# Fitting a helical minibinder to an HD domain-containing protein

A protein surface that mixes hydrophobic and charged side chains poses two problems at once. A binder has to cover the nonpolar groups closely, and it has to offer partners to any charges it screens from water. The target here, an HD domain-containing protein from an Actinomycetota bacterium, presents such a surface, a largely helical site where methionines and alanines lie among arginines and other charged residues.

The target sequence is: MLKKVQHLYRRWKAMGEGLGTVVPDDVAMTKGLLSDAEFGLWRAMSSADQVHSLQVLHIFEQLVPDATRDEKSAALLHDVAKAISPMSRMARSVATIGSFRRERWRWYRQHEVMAVEVLQRVGSSQRTIELVRRSAQDVVALRLYEADDSV

The starting binder, of 74 residues, is: SLAELFRIAMKALPELLKDASLSDEEIVRQIRKRLYDAVRKNGGDEDEEQDRAKVDLVVEVVKILLERRRAAQQ

Predicted complex (target, then binder):
């Protein structure tokens, strides 16, 4: 399965669909798939992360043609933690020297936990959240993880 | 960038927290204004939608920080 996923990725990239930037058609598709709040989260990610998420979605759709909307949303949002991680690190630095000194270290050490909380606040479904945090182990979840790991 | 916007928010937040009369909602509103001002000053070339999305994400993280701070004070 991993080798097949890597071959699908290489073929897709060779066909020129792995563009260096996000094009308007991809933005429109993503906007139609995600809720307004979820789209805002995706749009805040770097261009490289947006491209990566589209690559993951394309591979995932090949592996699971009948994936649900919530499962496709997870492909698009799976790396939201990469958008939040720098902010979590910076918050820890500020908390050690300023008026934040009394804040608990527990919440700072887990950027993955912060990403889950952000997804909850934008109203992502339980299915989307469990896939992003990799807590689901069903066949569809494993196919998403394989798609993500191959890119 | 998100990191630069968050840095602006983290500079503002301690100063705003010194004013006990400000609610968390008022602190968020003032931080949002500073972030938008920074975007207009430095980032006029990017898609306005993308700039708004970045500010909104930073604001959501600030809200989480404020909520966790309040919970830790209990």
């Amino acid at each position: 399965m991993l080798k097949k996923v890597q071959h699908l990725y290489r073929r897709w990239k060779a066909m020129g669909e792995g563009l260096g930037t996000v094009v308007p058609d991809d933005v429109a598709m993503t906007k139609g798939l995600l809720s307004d709040a979820e789209f805002g989260l995706w749009r805040a990610m770097s261009s490289a992360d947006q491209v990566h998420s589209l690559q993951v979605l394309h591979i995932f759709e090949q592996l699971v043609p009948d994936a649900t909307r919530d499962e496709k949303s997870a492909a698009l949002l799976h790396d939201v933690a990469k958008a939040i991680s720098p902010m979590s690190r910076m918050a820890r630095s500020v908390a050690t020297i300023g008026s934040f000194r009394r804040e608990r270290w527990r919440w700072y050490r887990q950027h993955e936990v912060m990403a889950v909380e952000v997804l909850q606040r934008v109203g992502s479904s339980q299915r989307t959240i469990e896939l992003v945090r990799r807590s689901a182990q069903d066949v569809v979840a494993l196919r998403l993880y394989e798609a993500d790991d191959s890119v | 960038s998100l990191a630069e916007l968050f840095r602006i928010a983290m500079k503002a937040l301690p100063e705003l927290l010194k004013d006990a009369s400000l609610s968390d909602e008022e602190i968020v509103r003032q931080i949002r204004k500073r972030l938008y001002d920074a975007v207009r000053k430095n980032g006029g070339d990017e898609d306005e939608e993308q700039d708004r999305a970045k500010v909104d994400l930073v604001v959501e993280v600030v809200k989480i920080l404020l909520e966790r701070r309040r919970a830790a004070q209990q």

All structures described here, and the effect of every mutation, are computed predictions rather than measurements.

At the start, helix 1 of the binder lays Leu2, Phe6, Met10, Leu13 and Leu17 against nonpolar target residues. Helix 3 supplies Leu57, Val61, Ile64 and Leu65, together with several salt bridges. Each variant is made from the current lead, the best design so far, and is compared with it.

## 1. Arg7Asn and Glu49Asp

Relative to the starting design, Arg7Asn with Glu49Asp weakens the predicted association with the target. In helix 1, Arg7 rests on target Met90. In helix 3, Glu49 forms salt bridges with target Lys31 and Arg43 and lies against Phe39. Neither replacement holds a steady contact. Aspartate keeps the charge but is one methylene shorter, so it may simply lack the reach.

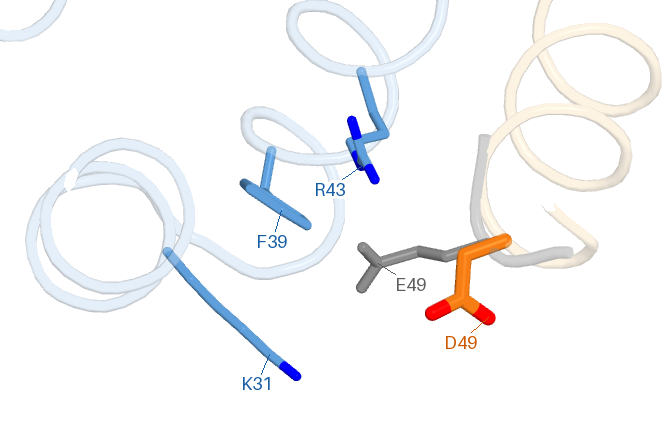
Glu49Asp is shown with the old side chain in gray, the new one in orange, and target Lys31, Phe39 and Arg43 in blue. Only one of the repeated predictions is pictured each time, with dashes for its possible hydrogen bonds; the discussion ignores those that don't recur across predictions.

## 2. Glu49Asp and Arg69Tyr

With Glu49Asp and Arg69Tyr in place, the binder is predicted to underperform the current lead. Asp49 again loses the glutamate's contacts. Late in helix 3, Arg69 has no regular partner, and the tyrosine only grazes target Trp107. The mutation shared with variant 1 is the likelier cause, although it is never tested alone.

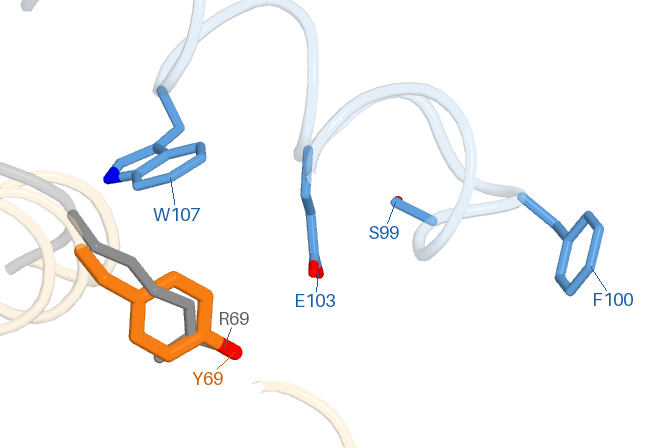
Arg69Tyr is shown with target Ser99, Phe100, Glu103 and Trp107.

## 3. Leu2Ala and Phe6Tyr

For predicted binding, Leu2Ala with Phe6Tyr is detrimental. Shortening Leu2 removes its contact with target Ala83, and Tyr6 gives up the phenylalanine's place on target Met87, Met90 and Ala91. A hydroxyl may be costly to bury in that nonpolar patch. The binder shifts, and new contacts, such as its Leu13 on target Trp107, evidently do not make up the loss.

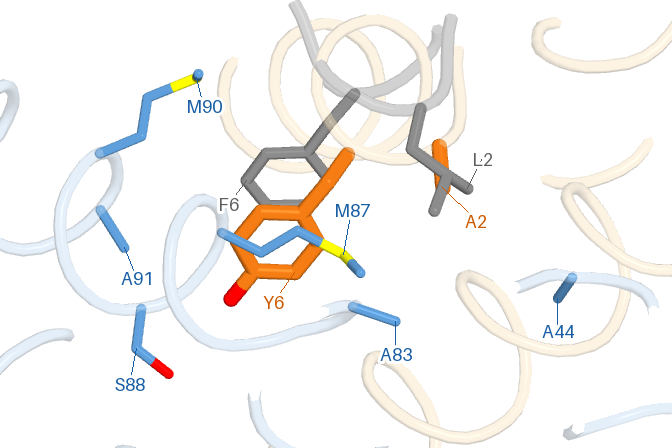
Phe6Tyr and Leu2Ala are shown with target residues including Ala83, Met87, Met90 and Ala91.

## 4. Met10Trp and Arg68Ile

Relative to the current lead, Met10Trp with Arg68Ile greatly weakens the modelled association. In the lead, Met10 meets target Val94, while Arg68 lies against target Trp107 and pairs with Glu117. A rigid indole may not fit where flexible methionine does, and isoleucine cannot form a salt bridge. The variant cannot be placed reliably on the target, so both explanations are conjecture.

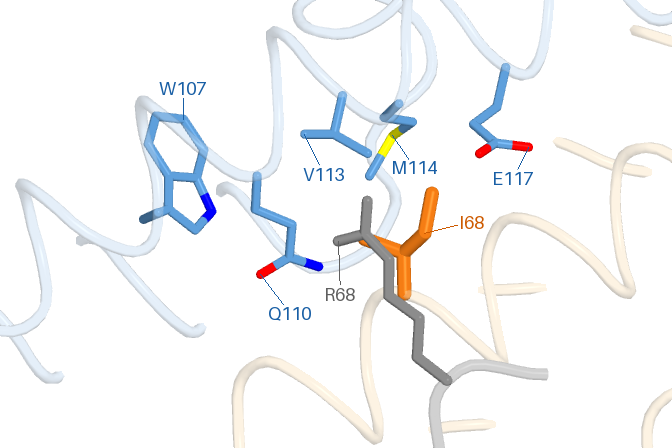
Arg68Ile is shown with target residues including Trp107, Met114 and Glu117.

## 5. Asp47Lys and Leu57Pro

With Asp47Lys and Leu57Pro, the binder is predicted to fall far below the current lead. No dependable bound arrangement emerges. Lysine reverses the charge of a loop residue that pairs with target Arg43. Proline replaces a leucine seated on target Ala44 and Met87 and, having no backbone amide hydrogen, probably distorts helix 3 as well.

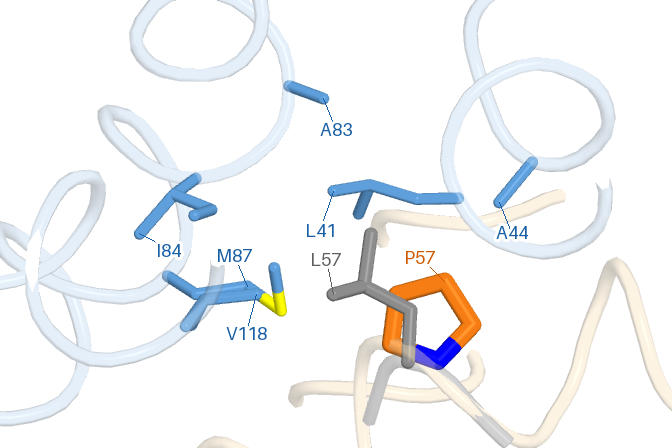
Leu57Pro, with the variant laid onto the earlier design's pose, is shown among target residues including Ala44, Ile84 and Met87.

## 6. Leu13Tyr and Glu49Ala

For computed binding, Leu13Tyr with Glu49Ala is strongly detrimental. Tyr13 loses the leucine's contact with target Phe100, and Ala49, lacking a carboxylate, merely brushes target Arg43. Binder Phe6 also leaves target Met90 and Ala91, and binder Leu57 leaves target Met87. Loosening both helices together may account for the size of the effect.

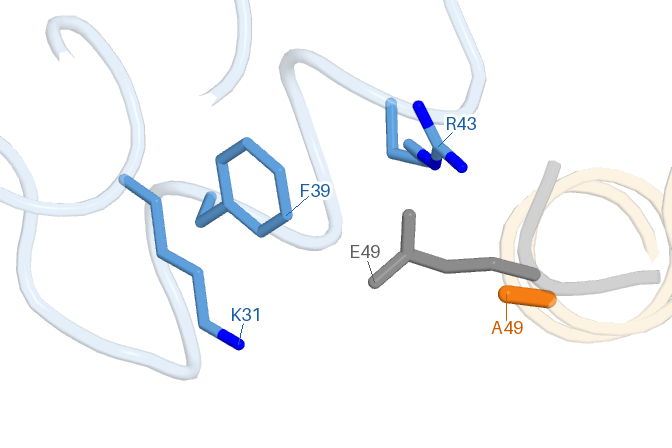
Glu49Ala is shown with target Lys31, Phe39 and Arg43.

## 7. Ala3Gly and Leu17Ile

Ala3Gly with Leu17Ile leaves the predicted association about the same as that of the current lead. Binder position 3 only skims target Met90, whether it is alanine or glycine. Ile17 loses the leucine's contact with target Phe100, which suggests that this contact contributes little. Neither mutation is carried forward.

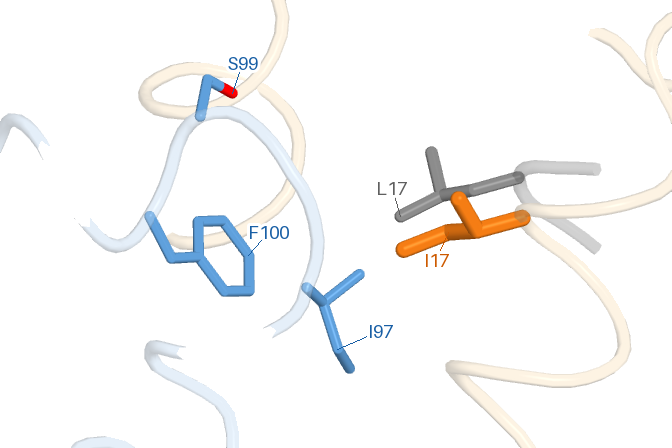
Leu17Ile is shown with target Ile97, Ser99 and Phe100.

## 8. Leu13Pro and Glu49Ile

With Leu13Pro and Glu49Ile in place, the binder is expected to underperform the current lead. Pro13 trades packing on target Phe100 for a glancing contact with Thr96 and may strain helix 1. Ile49 stays just within reach of target Arg43, but a hydrocarbon offers its guanidinium group neither a countercharge nor a hydrogen bond.

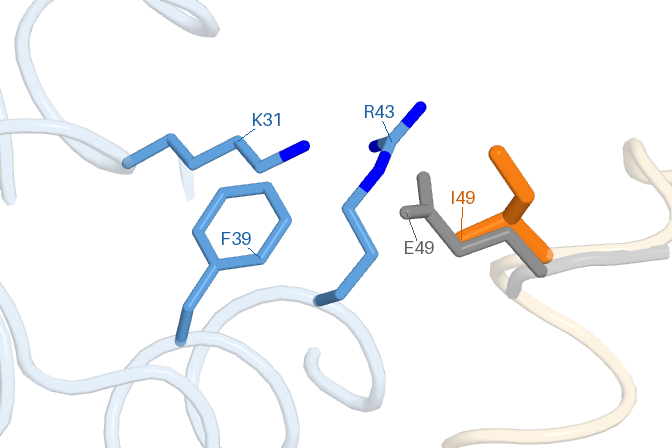
Glu49Ile is shown with target Lys31, Phe39 and Arg43.

## 9. Pro14Ile and Glu49Gln

For predicted binding, Pro14Ile with Glu49Gln is detrimental. Pro14 lies at the fringe of target Ser99 and Phe100, whereas isoleucine settles on target Val94. Gln49 has the length of glutamate without its charge, and it keeps only faint contact with target Phe39 and Arg43. Read alongside the aspartate variants, this suggests that position 49 needs both reach and charge.

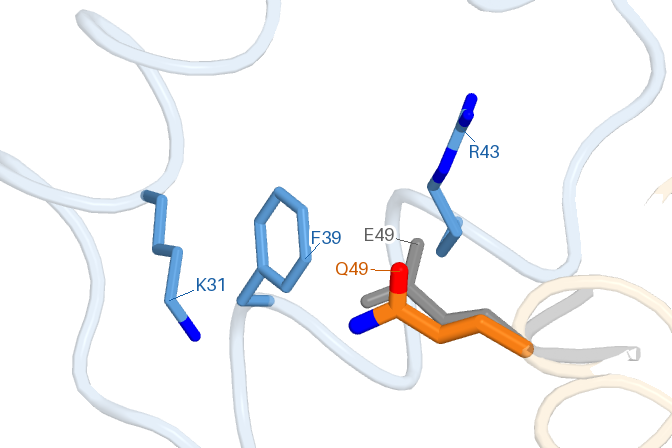
Glu49Gln is shown with target Lys31, Phe39 and Arg43.

## 10. Asp47Arg and Ile64Gly

Relative to the current lead, Asp47Arg with Ile64Gly weakens the computed association. The binder docks differently, and its loop loses the salt bridge to target Arg43. Ile64 fits against target Glu117, Val118 and Arg121, but glycine scarcely reaches that surface. Both the missing side chain and glycine's poor helix propensity could contribute.

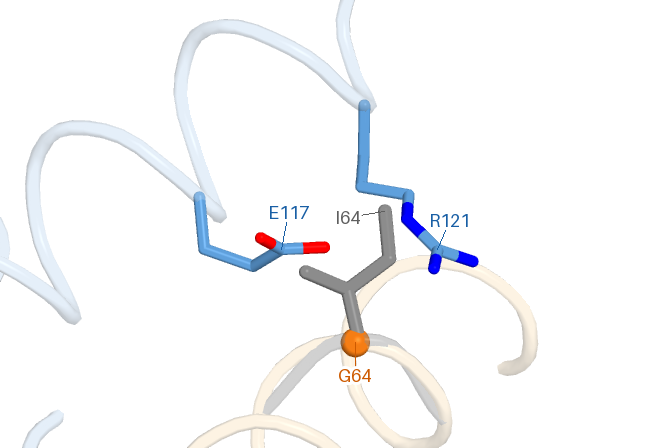
Ile64Gly, with the old binder laid onto the new pose, is shown beside target Glu117 and Arg121.

## 11. Lys54Gln and Leu57Lys

With Lys54Gln and Leu57Lys, the binder is predicted to underperform the current lead by a wide margin. Both original residues rest on target Ala44, and Leu57 also meets target Met87. The variant takes up a different position, in which neither replacement has a lasting contact. The cost of burying a lysine charge in the leucine's nonpolar seat is a plausible cause.

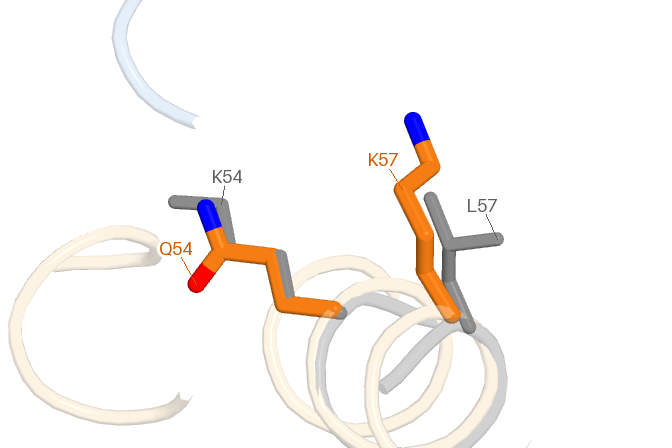
Leu57Lys and Lys54Gln are shown with the old binder laid onto the new pose and no target residue close enough to draw.

## 12. Phe6Ser and Lys54Gln

For predicted binding, Phe6Ser with Lys54Gln is beneficial, and this variant becomes the current lead. Ser6 keeps contact with target Met87 but releases Met90 and Ala91. Gln54 still rests on target Ala44 and now forms a hydrogen bond to its backbone. Binder Leu13 and Pro14 gain contact with target Val94, and Pro14 with target Ile97, perhaps because a smaller residue 6 lets helix 1 settle differently.

Binder Glu49 loses target Lys31 and Phe39, so its pairing with target Arg43 may be the part that matters. Neither mutation can be credited alone, but the presence of Gln54 here points to Leu57Lys as the main liability in variant 11.

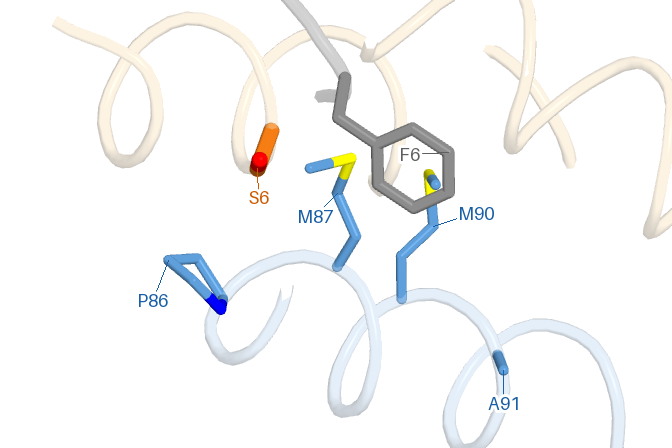
Phe6Ser is shown with target Pro86, Met87, Met90 and Ala91.

## 13. Leu57Phe and Leu65Ile

Relative to the new lead, Leu57Phe with Leu65Ile weakens the modelled association. In that lead, Leu57 sits among target Ala44, Ile84, Met87 and Val118. Phenylalanine extends to target Leu41, Val80 and Ala83 but leaves Met87, while Ile65 spreads from target Ala91 onto Met90 and Val94. Elsewhere, binder Pro14, Glu60 and Val61 lose target Val94, Arg121 and Met114, respectively. The new shapes may gain local packing at the expense of the overall fit.

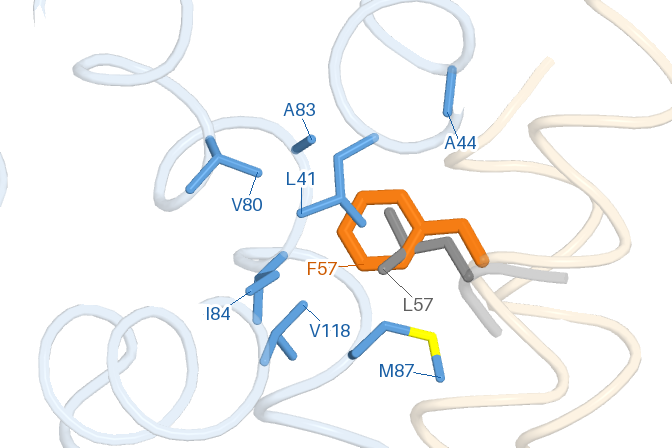
Leu57Phe is shown with target Leu41, Ala44, Val80, Ala83, Ile84, Met87 and Val118.

## 14. Ala9Leu and Gln54Glu

With Ala9Leu and Gln54Glu in place, the binder is predicted to underperform the current lead. Leu9 makes a new contact with target Met90, but binder Ser6 parts from target Met87. Glu54 remains against target Ala44 without the hydrogen bond. An amide can donate a hydrogen bond to a backbone carbonyl and a carboxylate cannot, which may explain part of the decline.

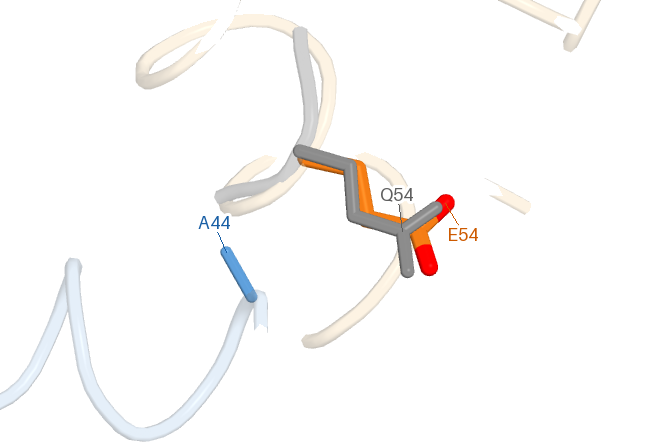
Gln54Glu is shown with target Ala44.

## 15. Ser6Tyr and Arg69Leu

For computed binding, Ser6Tyr with Arg69Leu is detrimental. Tyr6 exchanges target Met87 for contact with Pro86 and a hydrogen bond to the backbone of Ala83. Arg69 lies on target Phe100 in the lead, whereas leucine only brushes target Trp107. The binder shifts, lifting its Pro14 from target Val94 and Ile97. As in variant 3, tyrosine at position 6 accompanies a displacement, suggesting an awkward fit.

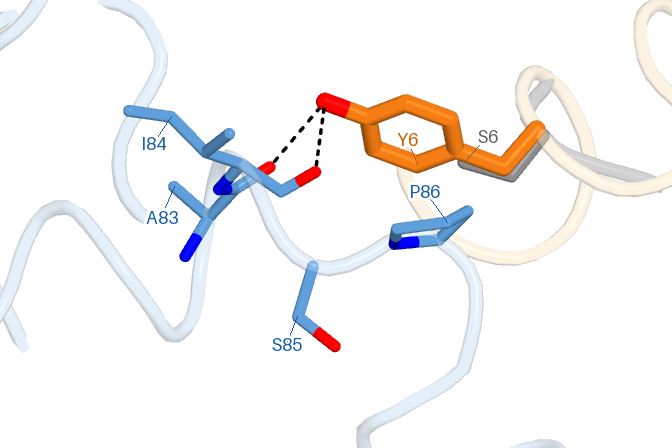
Ser6Tyr, with the old binder laid onto the new pose, is shown beside target Ala83, Ile84, Ser85 and Pro86.

## 16. Gln54Asp and Arg69Glu

Relative to the current lead, Gln54Asp with Arg69Glu sharply weakens the predicted association. The modelled complex is too uncertain for its contacts to be read. On chemical grounds, aspartate cannot replace glutamine as a donor to target Ala44, and glutamate is probably a poorer partner than arginine for the ring of target Phe100.

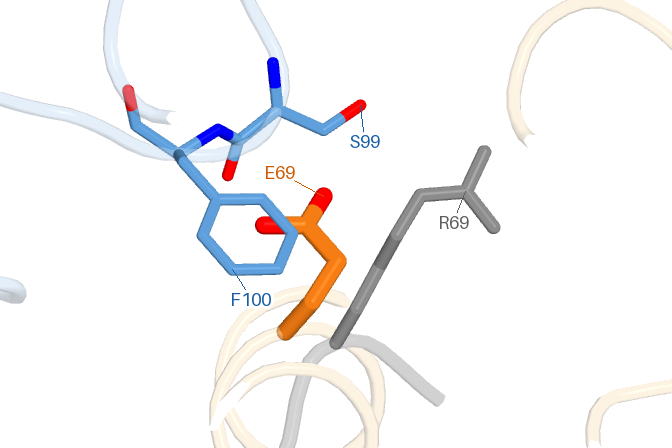
Arg69Glu is shown with target Ser99 and Phe100.

## 17. Glu60Ile and Gln73Asn

With Glu60Ile and Gln73Asn in place, the binder is predicted to outperform the current lead, and both mutations are carried forward. In helix 3, position 60 gives up a salt bridge to target Arg121 and packs against target Val118 instead. Covering a nonpolar side chain may be worth more than that ion pair, especially as binder Glu67 still pairs with the arginine. Asn73 gains only marginal contact with target Ser99, so Ile60 is the likelier contributor, though the two are not tested separately.

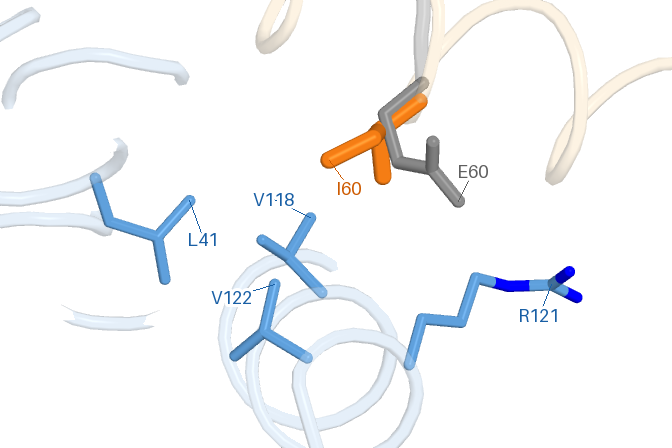
Glu60Ile is shown with target Leu41, Val118, Arg121 and Val122.

## 18. Asp47Ser and Lys63Asp

For predicted binding, Asp47Ser with Lys63Asp is essentially neutral, and the lead is unchanged. Ser47 loses the salt bridge to target Arg43. Lys63 has no steady partner, and aspartate there only just reaches target Arg121. Either the loop's ion pair is dispensable, or the new negative charge near Arg121 offsets its loss.

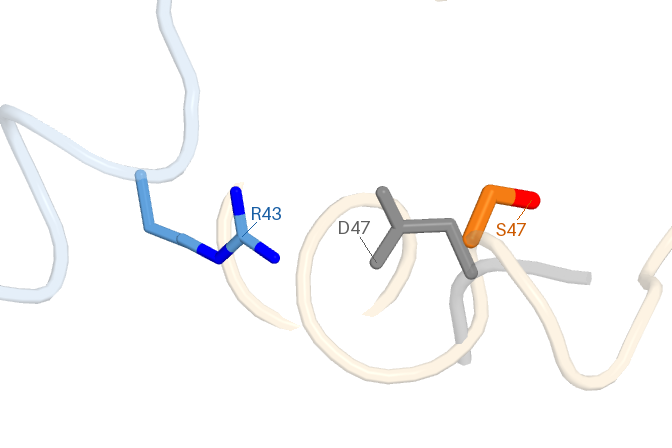
Asp47Ser is shown with target Arg43.

## 19. Ala3Glu and Ala53Asn

Relative to the current lead, Ala3Glu with Ala53Asn weakens the computed association. Glu3 adds a contact with target Pro86, and Asn53 lies against target Gly40, Arg43 and Ala44, just as alanine does. The contacts do not explain the result, although partly burying polar groups without partners could carry a cost.

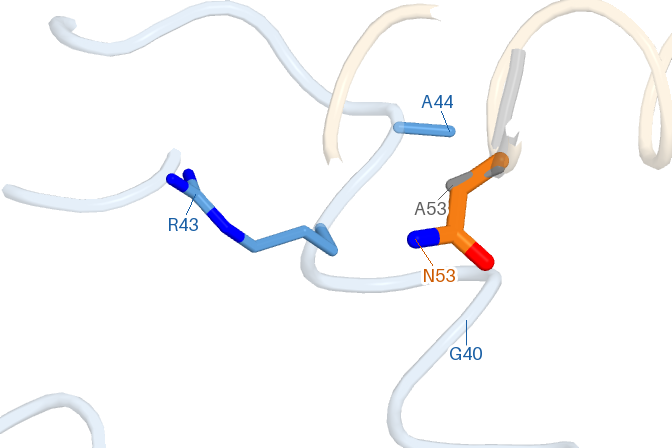
Ala53Asn is shown with target Gly40, Arg43 and Ala44.

## What this target asks of a binder

The best design is variant 17, which carries Phe6Ser, Lys54Gln, Glu60Ile and Gln73Asn. Its predicted binding is far better than that of the starting design, and its interface is modelled with confidence.

Its sequence is: SLAELSRIAMKALPELLKDASLSDEEIVRQIRKRLYDAVRKNGGDEDEEQDRAQVDLVVIVVKILLERRRAANQ

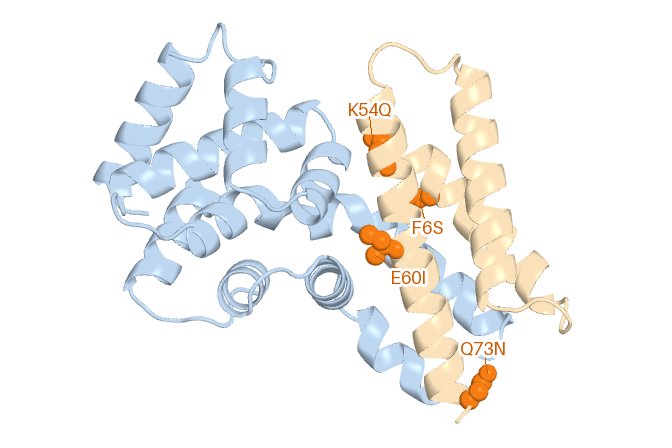
The whole final complex is shown with the target in pale blue, the binder in pale orange, and the side chains that differ from the start as orange spheres.

Because the mutations come in pairs, preferences at single positions remain inferences. The predictions favor an aliphatic face on binder helix 3, where Leu57, Val58, Ile60, Val61, Ile64 and Leu65 cover a target surface that includes Ala44, Ile84, Met87, Met114 and Val118. Helix 1 adds Leu2 on target Ala83, Met10 on target Met90, and Leu13 and Pro14 on target Val94. Small side chains appear to suit binder positions 6 and 53.

Around this core, the favored design has a long acidic side chain at position 49 for target Arg43 and an amide donor at 54 for the backbone of target Ala44. Binder Glu67 and Arg68 pair with target Arg121 and Glu117, and binder Arg69 rests on target Phe100.

The predictions disfavor variants that shorten or neutralize binder Glu49, place an acid at 54 or tyrosine at 6, or strip the side chain from 64. They also argue against proline, a positive charge or aromatic bulk at position 57, where every replacement tried accompanies weaker predicted binding than leucine.